# Editing a minibinder against 2-deoxyglucose-6-phosphate phosphatase

The target, 2-deoxyglucose-6-phosphate phosphatase: MTSTVPAAGSLPHAHRTARTAQAAPPGGASLDAVLLDMDGTLVDTEGFWWDAECEAFAGLGYALDESWRHVVVGGPMTRSAGFLIEATGADITVPELTVLLNDHFEQRISRDVPLMPGVERLLAELTEQDVPAALVSASHRRIIDRVLDSIGAQHFRLTIAGDEVEHSKPHPEPYLRAAAGLGADPVRCAVIEDTTTGVASAQAAGCPVVAVPSVAPIPPGDGRTVVASLEEVDLAFLRKLIK

The starting binder: MTREEKRQKELEMWEKQKEIFKKNFKADNGPYEDRAKLLIEYYKKLLETKDPKEKKKFELIVRYLFKELEEMAKDALEVFEWLDEQIEKVKKQS

Folding the sequences together gives this model.
């Protein structure tokens, strides 16, 4: 699948950033790396977790109340699992349900992993320009590896899974580990995130942040730049974030 | 850059990140406020409903949201503690 995606006389992604005129930031600081969240940022998979919950409980003989979706969406799997077990009365433990949920989710992403708009172009640009990139996800290693088969592992010099850190987002550990693994200074690492929890993690690590909200709004604030879509983000944009 | 200039710049960076985190924590429509509003909404529903089935549903949601807020507060405290530790480490380098 090396189709030059736009067949109609398209230009390379690097060419688009060159057209936007890459100027060094005032003061001479340079971008060391780009650190990228996965779910809701690169891939449009947030809805698949609710589908997995519905499918798992259907297999147990229960139909979930759609009104519970807004209560549990975006929360940690162990707490949402516990809530749904109690709400249904299902005779299953949280660990047992978690296995079922991961199995259903994995089956779903084996069929396709929809990408957020602008992702392919941005990742290609980072790779073409030899900009270090890391994937930093709250998802477990097995899920990340399946998603990498779709988005292309070659774009990332390292990946950090949620089960590989002691403290999850909003703690800065995941982004600090990513920066350290790339030999990068966090203040010169641009983070791309879709949630307030992830933005808080990146900011606590000292990283400038591009926020691209997916399921909930992210208010503007110091140290972050809010965009509607990764279609607005290229390498020149990311370099301007470095002070 | 001298060692002292580098240390001062690092201290300024951590103090700035602590202030940013505090502002985000306090922001109107930030994550705490959004979940707290939802908790209050369902607690009002719990107090107003006469339907035993709805009452049980709302009670469950209220308990879940309270737990969510408790965990968010614990997470925020850990981040503040971590930031304070970084600030203290830099101060002790002198």
């Amino acid at each position: 699948m090396t189709s030059t995606v736009p067949a109609a006389g398209s230009l390379p992604h690097a060419h688009r950033t060159a057209r936007t005129a890459q100027a060094a930031p005032p003061g001479g600081a340079s971008l060391d790396a780009v650190l990228l969240d996965m779910d809701g940022t690169l891939v449009d998979t947030e809805g698949f977790w609710w589908d997995a919950e519905c499918e798992a409980f259907a297999g147990l003989g229960y139909a979930l109340d759609e009104s519970w979706r807004h209560v549990v969406v975006g929360g940690p799997m162990t707490r949402s699992a516990g809530f749904l077990i109690e709400a249904t009365g299902a005779d299953i433990t949280v660990p047992e349900l978690t296995v079922l949920l991961n199995d259903h989710f994995e089956q779903r992403i084996s069929r396709d992993v929809p990408l957020m708009p602008g992702v392919e172009r941005l990742l290609a640009e980072l790779t073409e320009q030899d900009v270090p990139a890391a994937l930093v996800s709250a998802s477990h290693r097995r899920i990340i590896d399946r998603v990498l088969d779709s988005i292309g592992a070659q774009h990332f010099r390292l990946t950090i899974a949620g089960d590989e850190v002691e403290h999850s987002k909003p703690h800065p550990e995941p982004y600090l580990r990513a920066a350290a693994g790339l030999g990068a200074d966090p203040v010169r690492c641009a983070v791309i995130e879709d949630t307030t929890t992830g933005v808080a993690s990146a900011q606590a690590a000292g990283c400038p942040v591009v926020a691209v909200p997916s399921v909930a709004p992210i208010p503007p604030g110091d140290g972050r730049t809010v965009v509607a879509s990764l279609e607005e983000v290229d390498l020149a944009f990311l370099r301007k974030l470095i002070k | 850059m001298t060692r002292e200039e580098k240390r001062q710049k690092e201290l300024e960076m951590w103090e700035k990140q602590k202030e940013i985190f505090k502002k985000n924590f306090k922001a109107d429509n930030g994550p705490y406020e959004d979940r707290a509003k939802l908790l209050i909404e369902y607690y009002k529903k719990l107090l107003e409903t006469k339907d035993p089935k709805e009452k049980k549903k709302f009670e469950l949601i209220v308990r879940y949201l309270f737990k969510e807020l408790e965990e968010m507060a614990k997470d925020a405290l850990e981040v503040f503690e971590w930031l304070d530790e970084q600030i203290e480490k830099v101060k002790k380098q002198s």

Every structure and outcome here came from a computer prediction, and none from a laboratory measurement.

## The second and third helices

The first variant changed binder lysine 57 to arginine and tyrosine 64 to arginine, both on the third helix. Predicted binding worsened relative to the starting design, which served as the reference. Lys57 had formed a salt bridge with target Asp65 and a hydrogen bond with target Ser67, while Tyr64 had rested against target Val71, Val72, Arg79 and Phe83. The variant could not be placed reliably. Arginine at 64 may have suited this largely nonpolar patch poorly, especially beside a positive charge, but either edit could have been responsible.

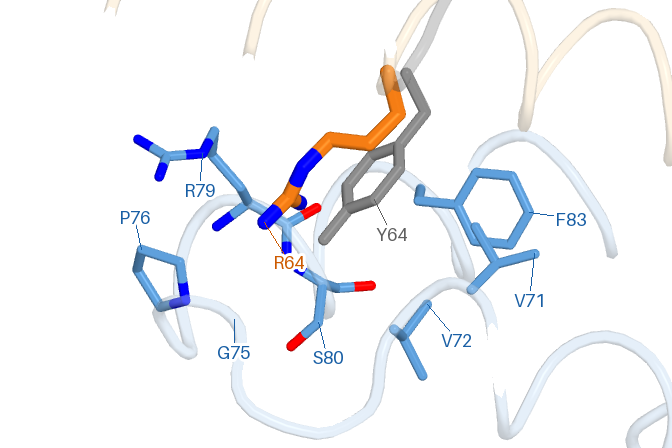
Tyrosine 64 to arginine, overlaid on the reference pose near target Val71, Arg79 and Phe83, with the old side chain gray, the new one orange and target residues blue. Only one of the repeated predictions is pictured each time, with dashes for its possible hydrogen bonds; the text goes by what most predictions agree on, which may be fewer bonds.

Following edits of binder arginine 35 to glutamine and glutamate 68 to aspartate, the design was expected to bind less tightly than the reference. Arg35, on the second helix, had donated a hydrogen bond to the backbone of target Val71, and Glu68, on the third, had only grazed target Arg79. Both replacements were shorter and may have lacked the reach, although no dependable pose emerged to show it.

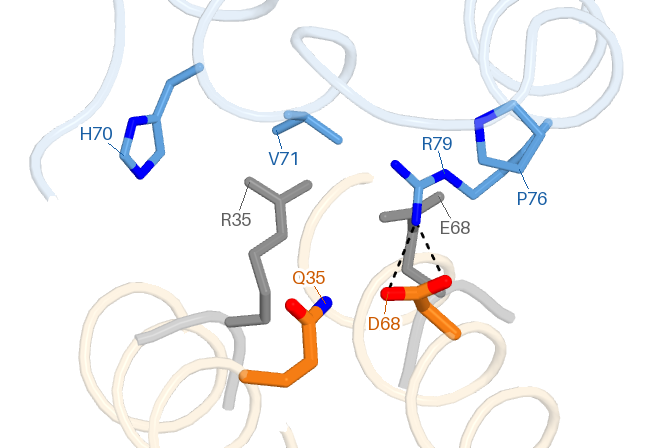
Arginine 35 to glutamine and glutamate 68 to aspartate, with target His70, Val71, Pro76 and Arg79.

The variant carrying only binder arginine 35 to valine also bound more weakly in the prediction, and its placement was uncertain. Valine's side chain could not replace the hydrogen bond to target Val71. With no second edit involved, this suggested that a long hydrogen bond donor was useful here.

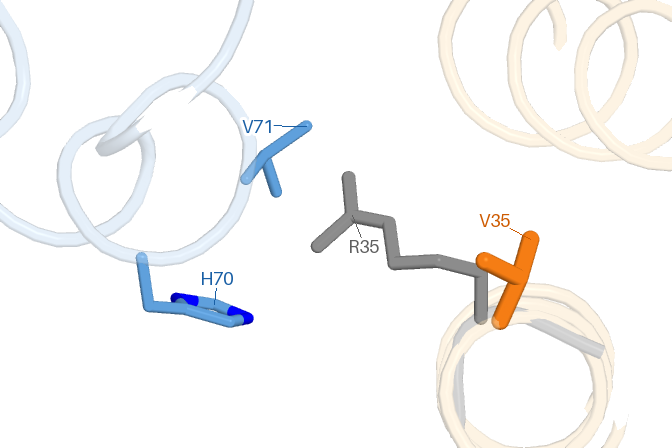
Arginine 35 to valine, overlaid on the reference pose beside target His70 and Val71.

Modelled binding with binder tyrosine 64 to serine and glutamate 71 to threonine worsened sharply. Serine removed the ring that had covered the target patch around Val71 and Phe83, and threonine shortened a third-helix side chain that had leaned on target Arg79. Lost packing was a plausible cause, but the variant had no trustworthy pose.

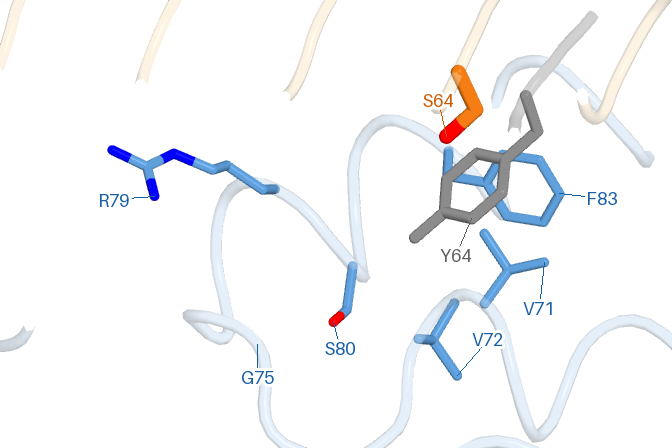
Tyrosine 64 to serine, facing target Val71, Val72, Arg79 and Phe83.

After edits of binder lysine 67 to phenylalanine and glutamate 68 to proline, the design was predicted to hold the target less tightly. Both original residues had merely brushed target Arg79, and the new contacts could not be assigned with confidence. Proline lacks the backbone hydrogen that helices use for bonding, so it may have disturbed the third helix.

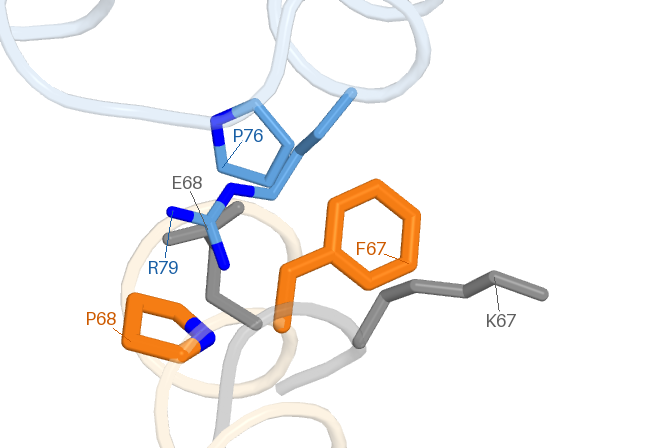
Lysine 67 to phenylalanine and glutamate 68 to proline, near target Pro76 and Arg79.

The variant combining binder lysine 23 to tyrosine with tyrosine 64 to valine was computed to bind far more weakly. It gave up the first-helix charge that had paired with target Asp222, as well as the ring beside target Phe83, and found no convincing pose. Valine, though nonpolar, may have been too small for position 64, but the lost salt bridge could also have mattered.

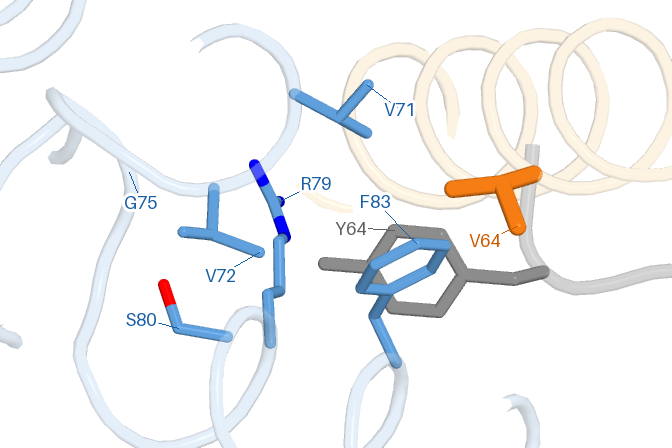
Tyrosine 64 to valine, with target Val71, Val72, Arg79 and Phe83.

Predicted binding with binder leucine 60 to valine and aspartate 75 to methionine declined. Along the third helix, Leu60 had lain against target Phe83, Glu86 and Ala87, and Asp75 against target Pro170. Valine offered less reach and a weaker preference for helices, while methionine removed a charge. Neither effect could be singled out, and the pose was unresolved. The starting design remained the reference.

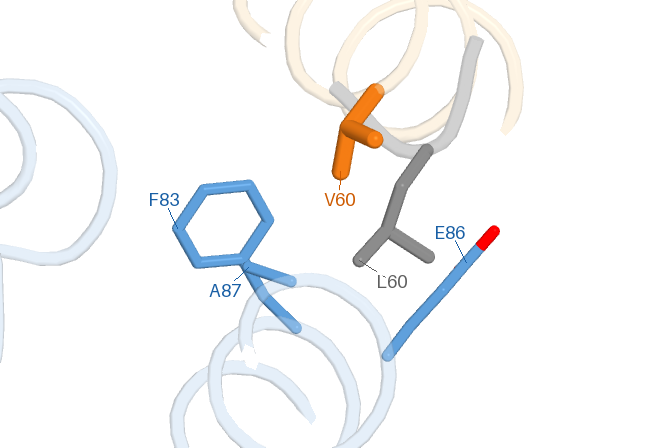
Leucine 60 to valine, beside target Phe83, Glu86 and Ala87.

## The loop between the first and second helices

Following the edit of binder alanine 27 to tryptophan, the design was predicted to bind much more tightly, and it became the reference. Neither residue made a consistent contact from this loop, but the binder shifted. Its Lys16 gained a salt bridge with target Asp185, its Gln17 moved from target Gly206 to Leu176, its Phe21 moved from target Ala200 to Ala204, and its Ile20 left target Asp222. The bulky ring may have acted indirectly, since its own contacts did not explain the gain.

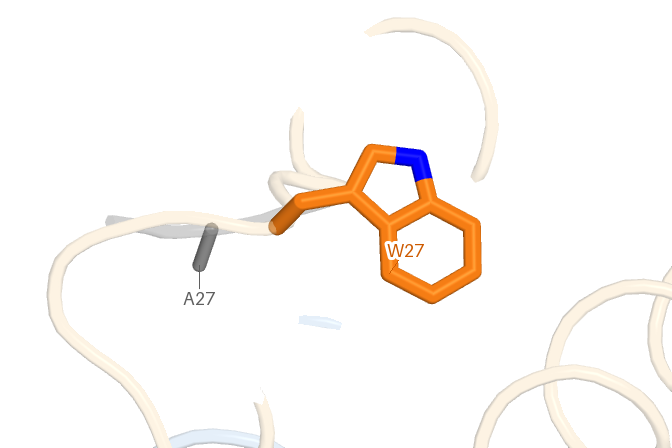
Alanine 27 to tryptophan, with the old binder overlaid on the new pose and no target residue near enough to draw.

Built on that reference, the variant with binder glycine 30 to arginine bound far more weakly in the model and had no reliable placement. Gly30 had sat in the same loop, just touching target Thr196. A large side chain may not have fitted there, or the loop may have needed backbone angles that glycine adopts most easily.

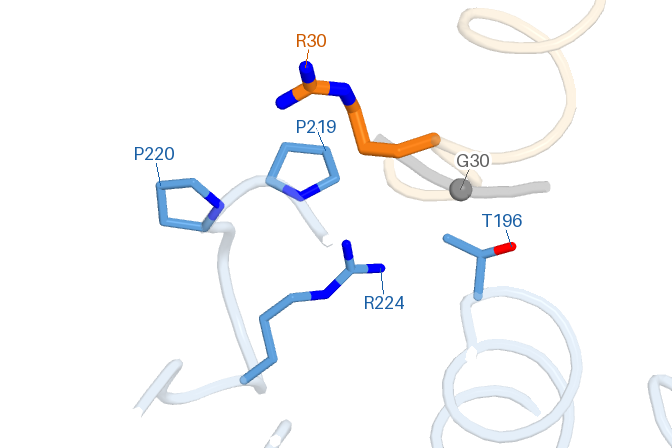
Glycine 30 to arginine, near target Thr196, Pro219, Pro220 and Arg224.

## The first helix and the patch around target Phe83

Computed binding with binder glutamine 17 to arginine and tyrosine 64 to phenylalanine improved, and both edits entered the reference. On the first helix, Gln17 had touched target Leu176, whereas Arg17 lay against target Gly206 and hydrogen bonded to the backbone of target Ala205. Phe64 kept tyrosine's contacts with target Val71, Arg79 and Phe83 and added Val72 and Ser80.

The pose moved too. Binder Ile20 met target Gln203, and binder Phe21 and Asn24 met target Ala200, while the links to target Asp185, Ala204 and the Gln203 backbone disappeared. Arginine's reach, the less polar ring or both could have helped.

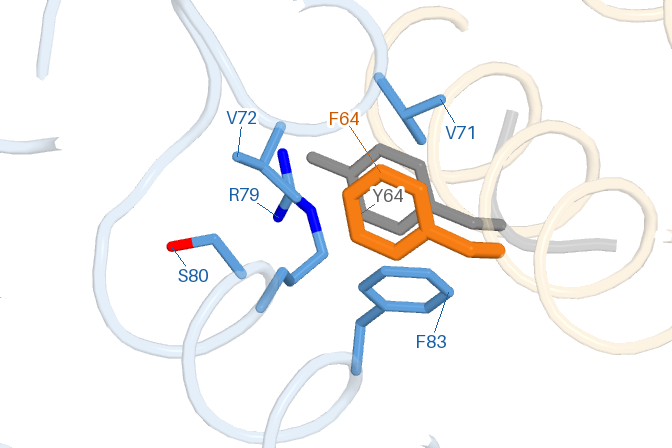
Tyrosine 64 to phenylalanine, against target Val71, Val72, Arg79, Ser80 and Phe83.

After edits of binder glutamate 19 to lysine and phenylalanine 66 to leucine, the design was expected to bind about as tightly as the reference, and neither was kept. These positions, on the first and third helices, had no lasting contact with the target before or after, which probably explained why even a charge reversal was tolerated.

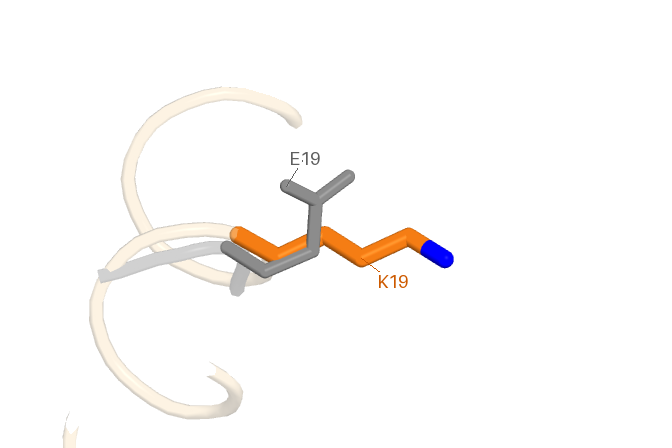
Glutamate 19 to lysine, with no target residue close enough to show.

All told, the variant with binder leucine 60 to aspartate and glutamate 71 to tryptophan was predicted to bind much like the reference, which stayed in place. Leu60 had touched target Glu86 and Ala87, whereas Asp60 put a negative charge near that glutamate. Trp71 preserved the contact with target Arg79, but binder Glu68 lost its packing and salt bridge there, and binder Phe64 left target Ser80. The contacts did not explain why these apparent setbacks cost so little.

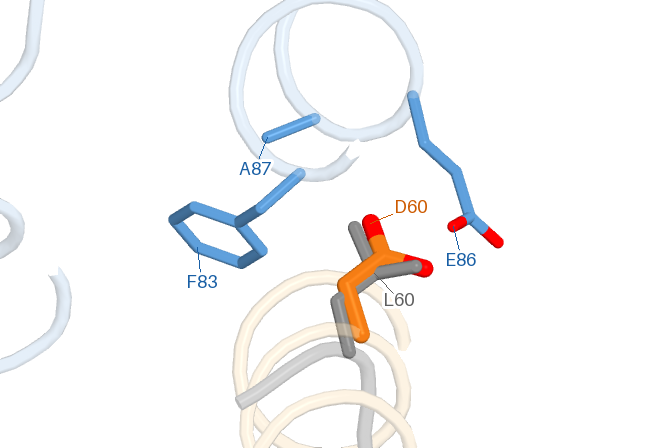
Leucine 60 to aspartate, near target Phe83, Glu86 and Ala87.

Modelled binding with binder leucine 60 to isoleucine held steady, and the edit was not carried forward. Ile60 retained target Glu86 and Ala87 and also reached Phe83, while packing was lost between binder Phe64 and target Ser80 and between binder Glu68 and target Arg79. Exchanging similar side chains seemed only to redistribute contacts.

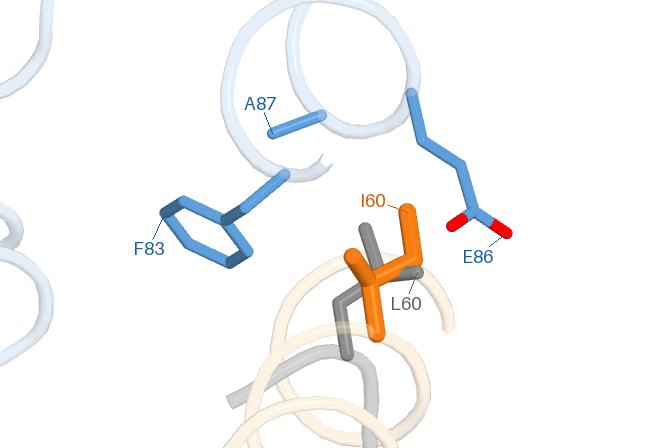
Leucine 60 to isoleucine, with target Phe83, Glu86 and Ala87.

Following the edit of binder isoleucine 61 to threonine, predicted affinity stayed about level, leaving the reference unchanged. Ile61, on the third helix, had touched target Val71 and Phe83, and the smaller, more polar threonine kept only Val71. The loss may have been tolerable because binder Phe64 still covered target Phe83.

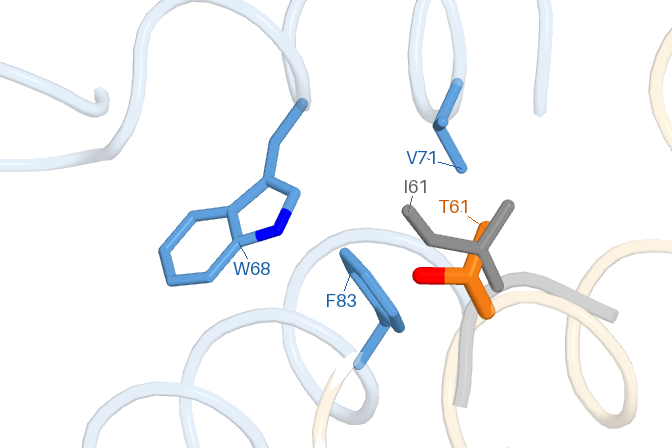
Isoleucine 61 to threonine, among target Trp68, Val71 and Phe83.

The variant with binder phenylalanine 64 to tyrosine and glutamate 68 to glutamine bound about equally in the prediction and was not retained. Tyr64 kept the ring's contacts except target Ser80. Gln68 gave up the salt bridge with target Arg79 and only skimmed target Val71, Val73, Gly74 and Gly75, and binder Lys57 lost its hydrogen bond to target Ser67. Either ring therefore appeared acceptable at 64, although the paired edits could have offset each other.

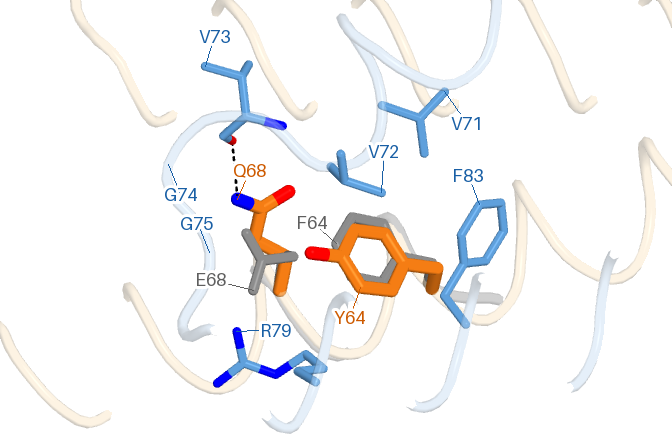
Phenylalanine 64 to tyrosine and glutamate 68 to glutamine, with target Val71 through Gly75, Arg79 and Phe83.

## The surface around target His171

Predicted binding with binder valine 79 to histidine worsened greatly. Val79, on the third helix, had nestled against target Pro170, His171 and Pro172. His79 kept the latter two and hydrogen bonded to target His171, but lost Pro170. As the pose shifted, binder Arg17 and Ile20 lost their packing on target Gly206 and Gln203, and binder Phe21 traded target Ala200 for Pro172 and Ala204. The larger ring seemed to displace the binder at a cost that new hydrogen bonding did not repay.

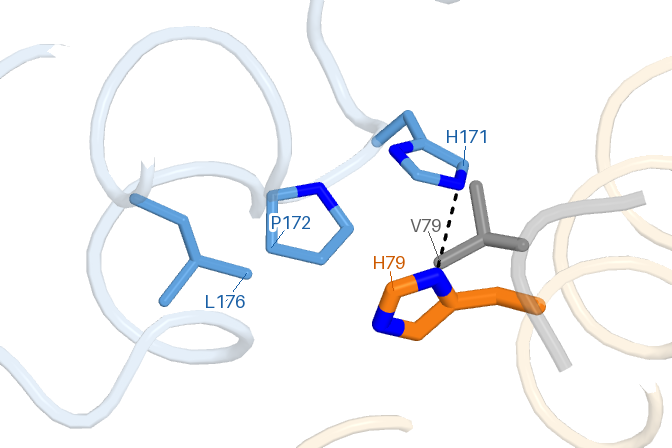
Valine 79 to histidine near target His171, Pro172 and Leu176, with the old binder overlaid on the new pose.

After edits of binder glutamate 68 to valine and valine 79 to tyrosine, the design was expected to bind less tightly, so the reference again stood. Val68 still touched target Arg79 but could form no salt bridge. Tyr79, like histidine, lost target Pro170, and the first helix again shed its earlier contacts with target Gly206, Gln203 and Ala200 while forming others. The recurrence suggested that rings fitted poorly at 79, though the edit at 68 may have contributed.

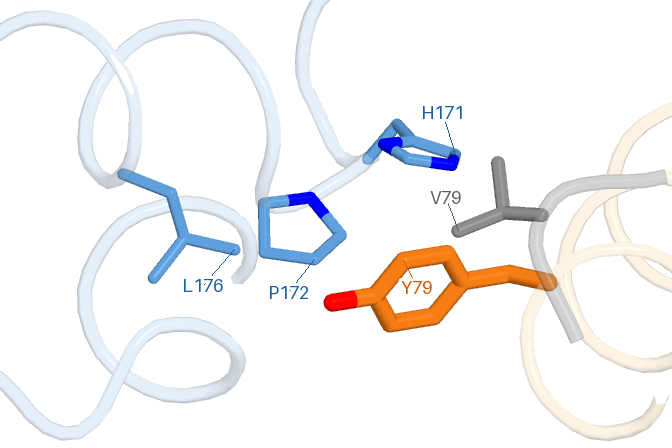
Valine 79 to tyrosine beside target His171, Pro172 and Leu176, with the old binder overlaid on the new pose.

## The surface around target Val199 and Pro219

The variant with binder asparagine 24 to leucine and glutamine 93 to arginine was computed to bind more strongly and became the reference. Asn24, on the first helix, had touched target Ala200 and hydrogen bonded to target Gln203 and Arg224. Leu24 exchanged those bonds for packing across target Thr196, Val199, Ala200, Pro219 and Arg224. Binder Lys16 also gained a salt bridge with target Asp222, and binder Trp27 reached target Pro217. Position 93, in the binder's tail, made no stable contact in either form. Leucine's fit to a largely nonpolar surface was thus the likelier explanation, although it was never tested alone.

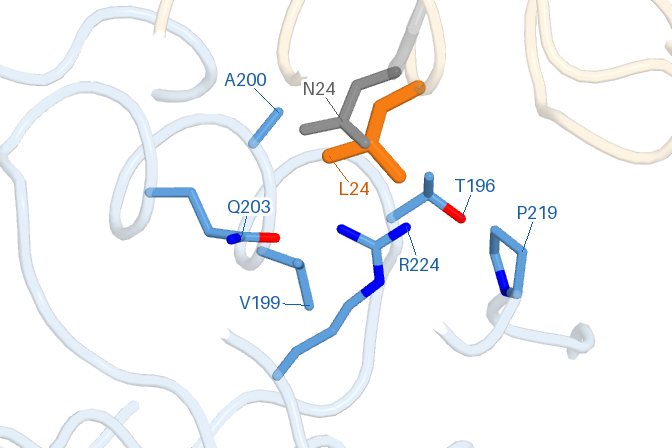
Asparagine 24 to leucine, among target Thr196, Val199, Ala200, Gln203, Pro219 and Arg224.

## The whole interface

That variant was the best overall, with far better predicted binding than the start. It carried glutamine 17 to arginine, asparagine 24 to leucine, alanine 27 to tryptophan, tyrosine 64 to phenylalanine and glutamine 93 to arginine.

Its sequence: MTREEKRQKELEMWEKRKEIFKKLFKWDNGPYEDRAKLLIEYYKKLLETKDPKEKKKFELIVRFLFKELEEMAKDALEVFEWLDEQIEKVKKRS

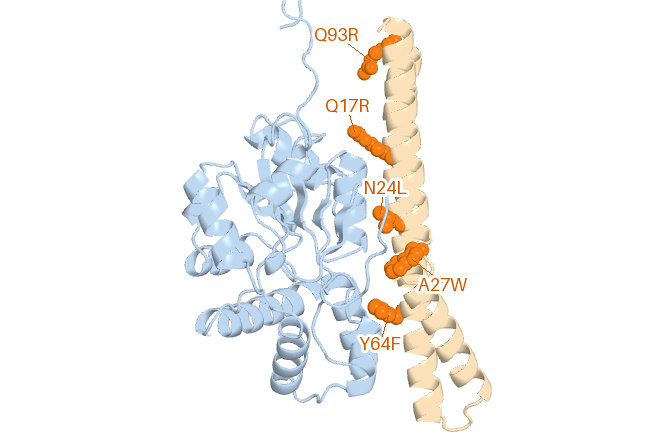
The final complex, with the target pale blue, the binder pale orange and side chains that differ from the start as orange spheres.

The predictions favored an aromatic ring at binder position 64, over target Val71, Val72, Arg79 and Phe83, and arginine at 35 to reach the nearby target backbone. They preferred compact valine at 79 against target Pro170 and His171, and glycine at 30 in the binder's loop. Tryptophan at 27 gave the clearest gain from a single edit and ultimately lay against target Pro217, Ile218 and Pro219. Nonpolar leucine at 24 and long, polar arginine at 17 were favored too, though only within paired edits. Binder positions 19, 60, 61, 66 and 71 tolerated at least some change.

The predictions argued against arginine at binder position 30, valine at 35 and bulky rings at 79. Less certainly, because other edits accompanied them, they also disfavored small or charged side chains at 64 and proline within the third helix.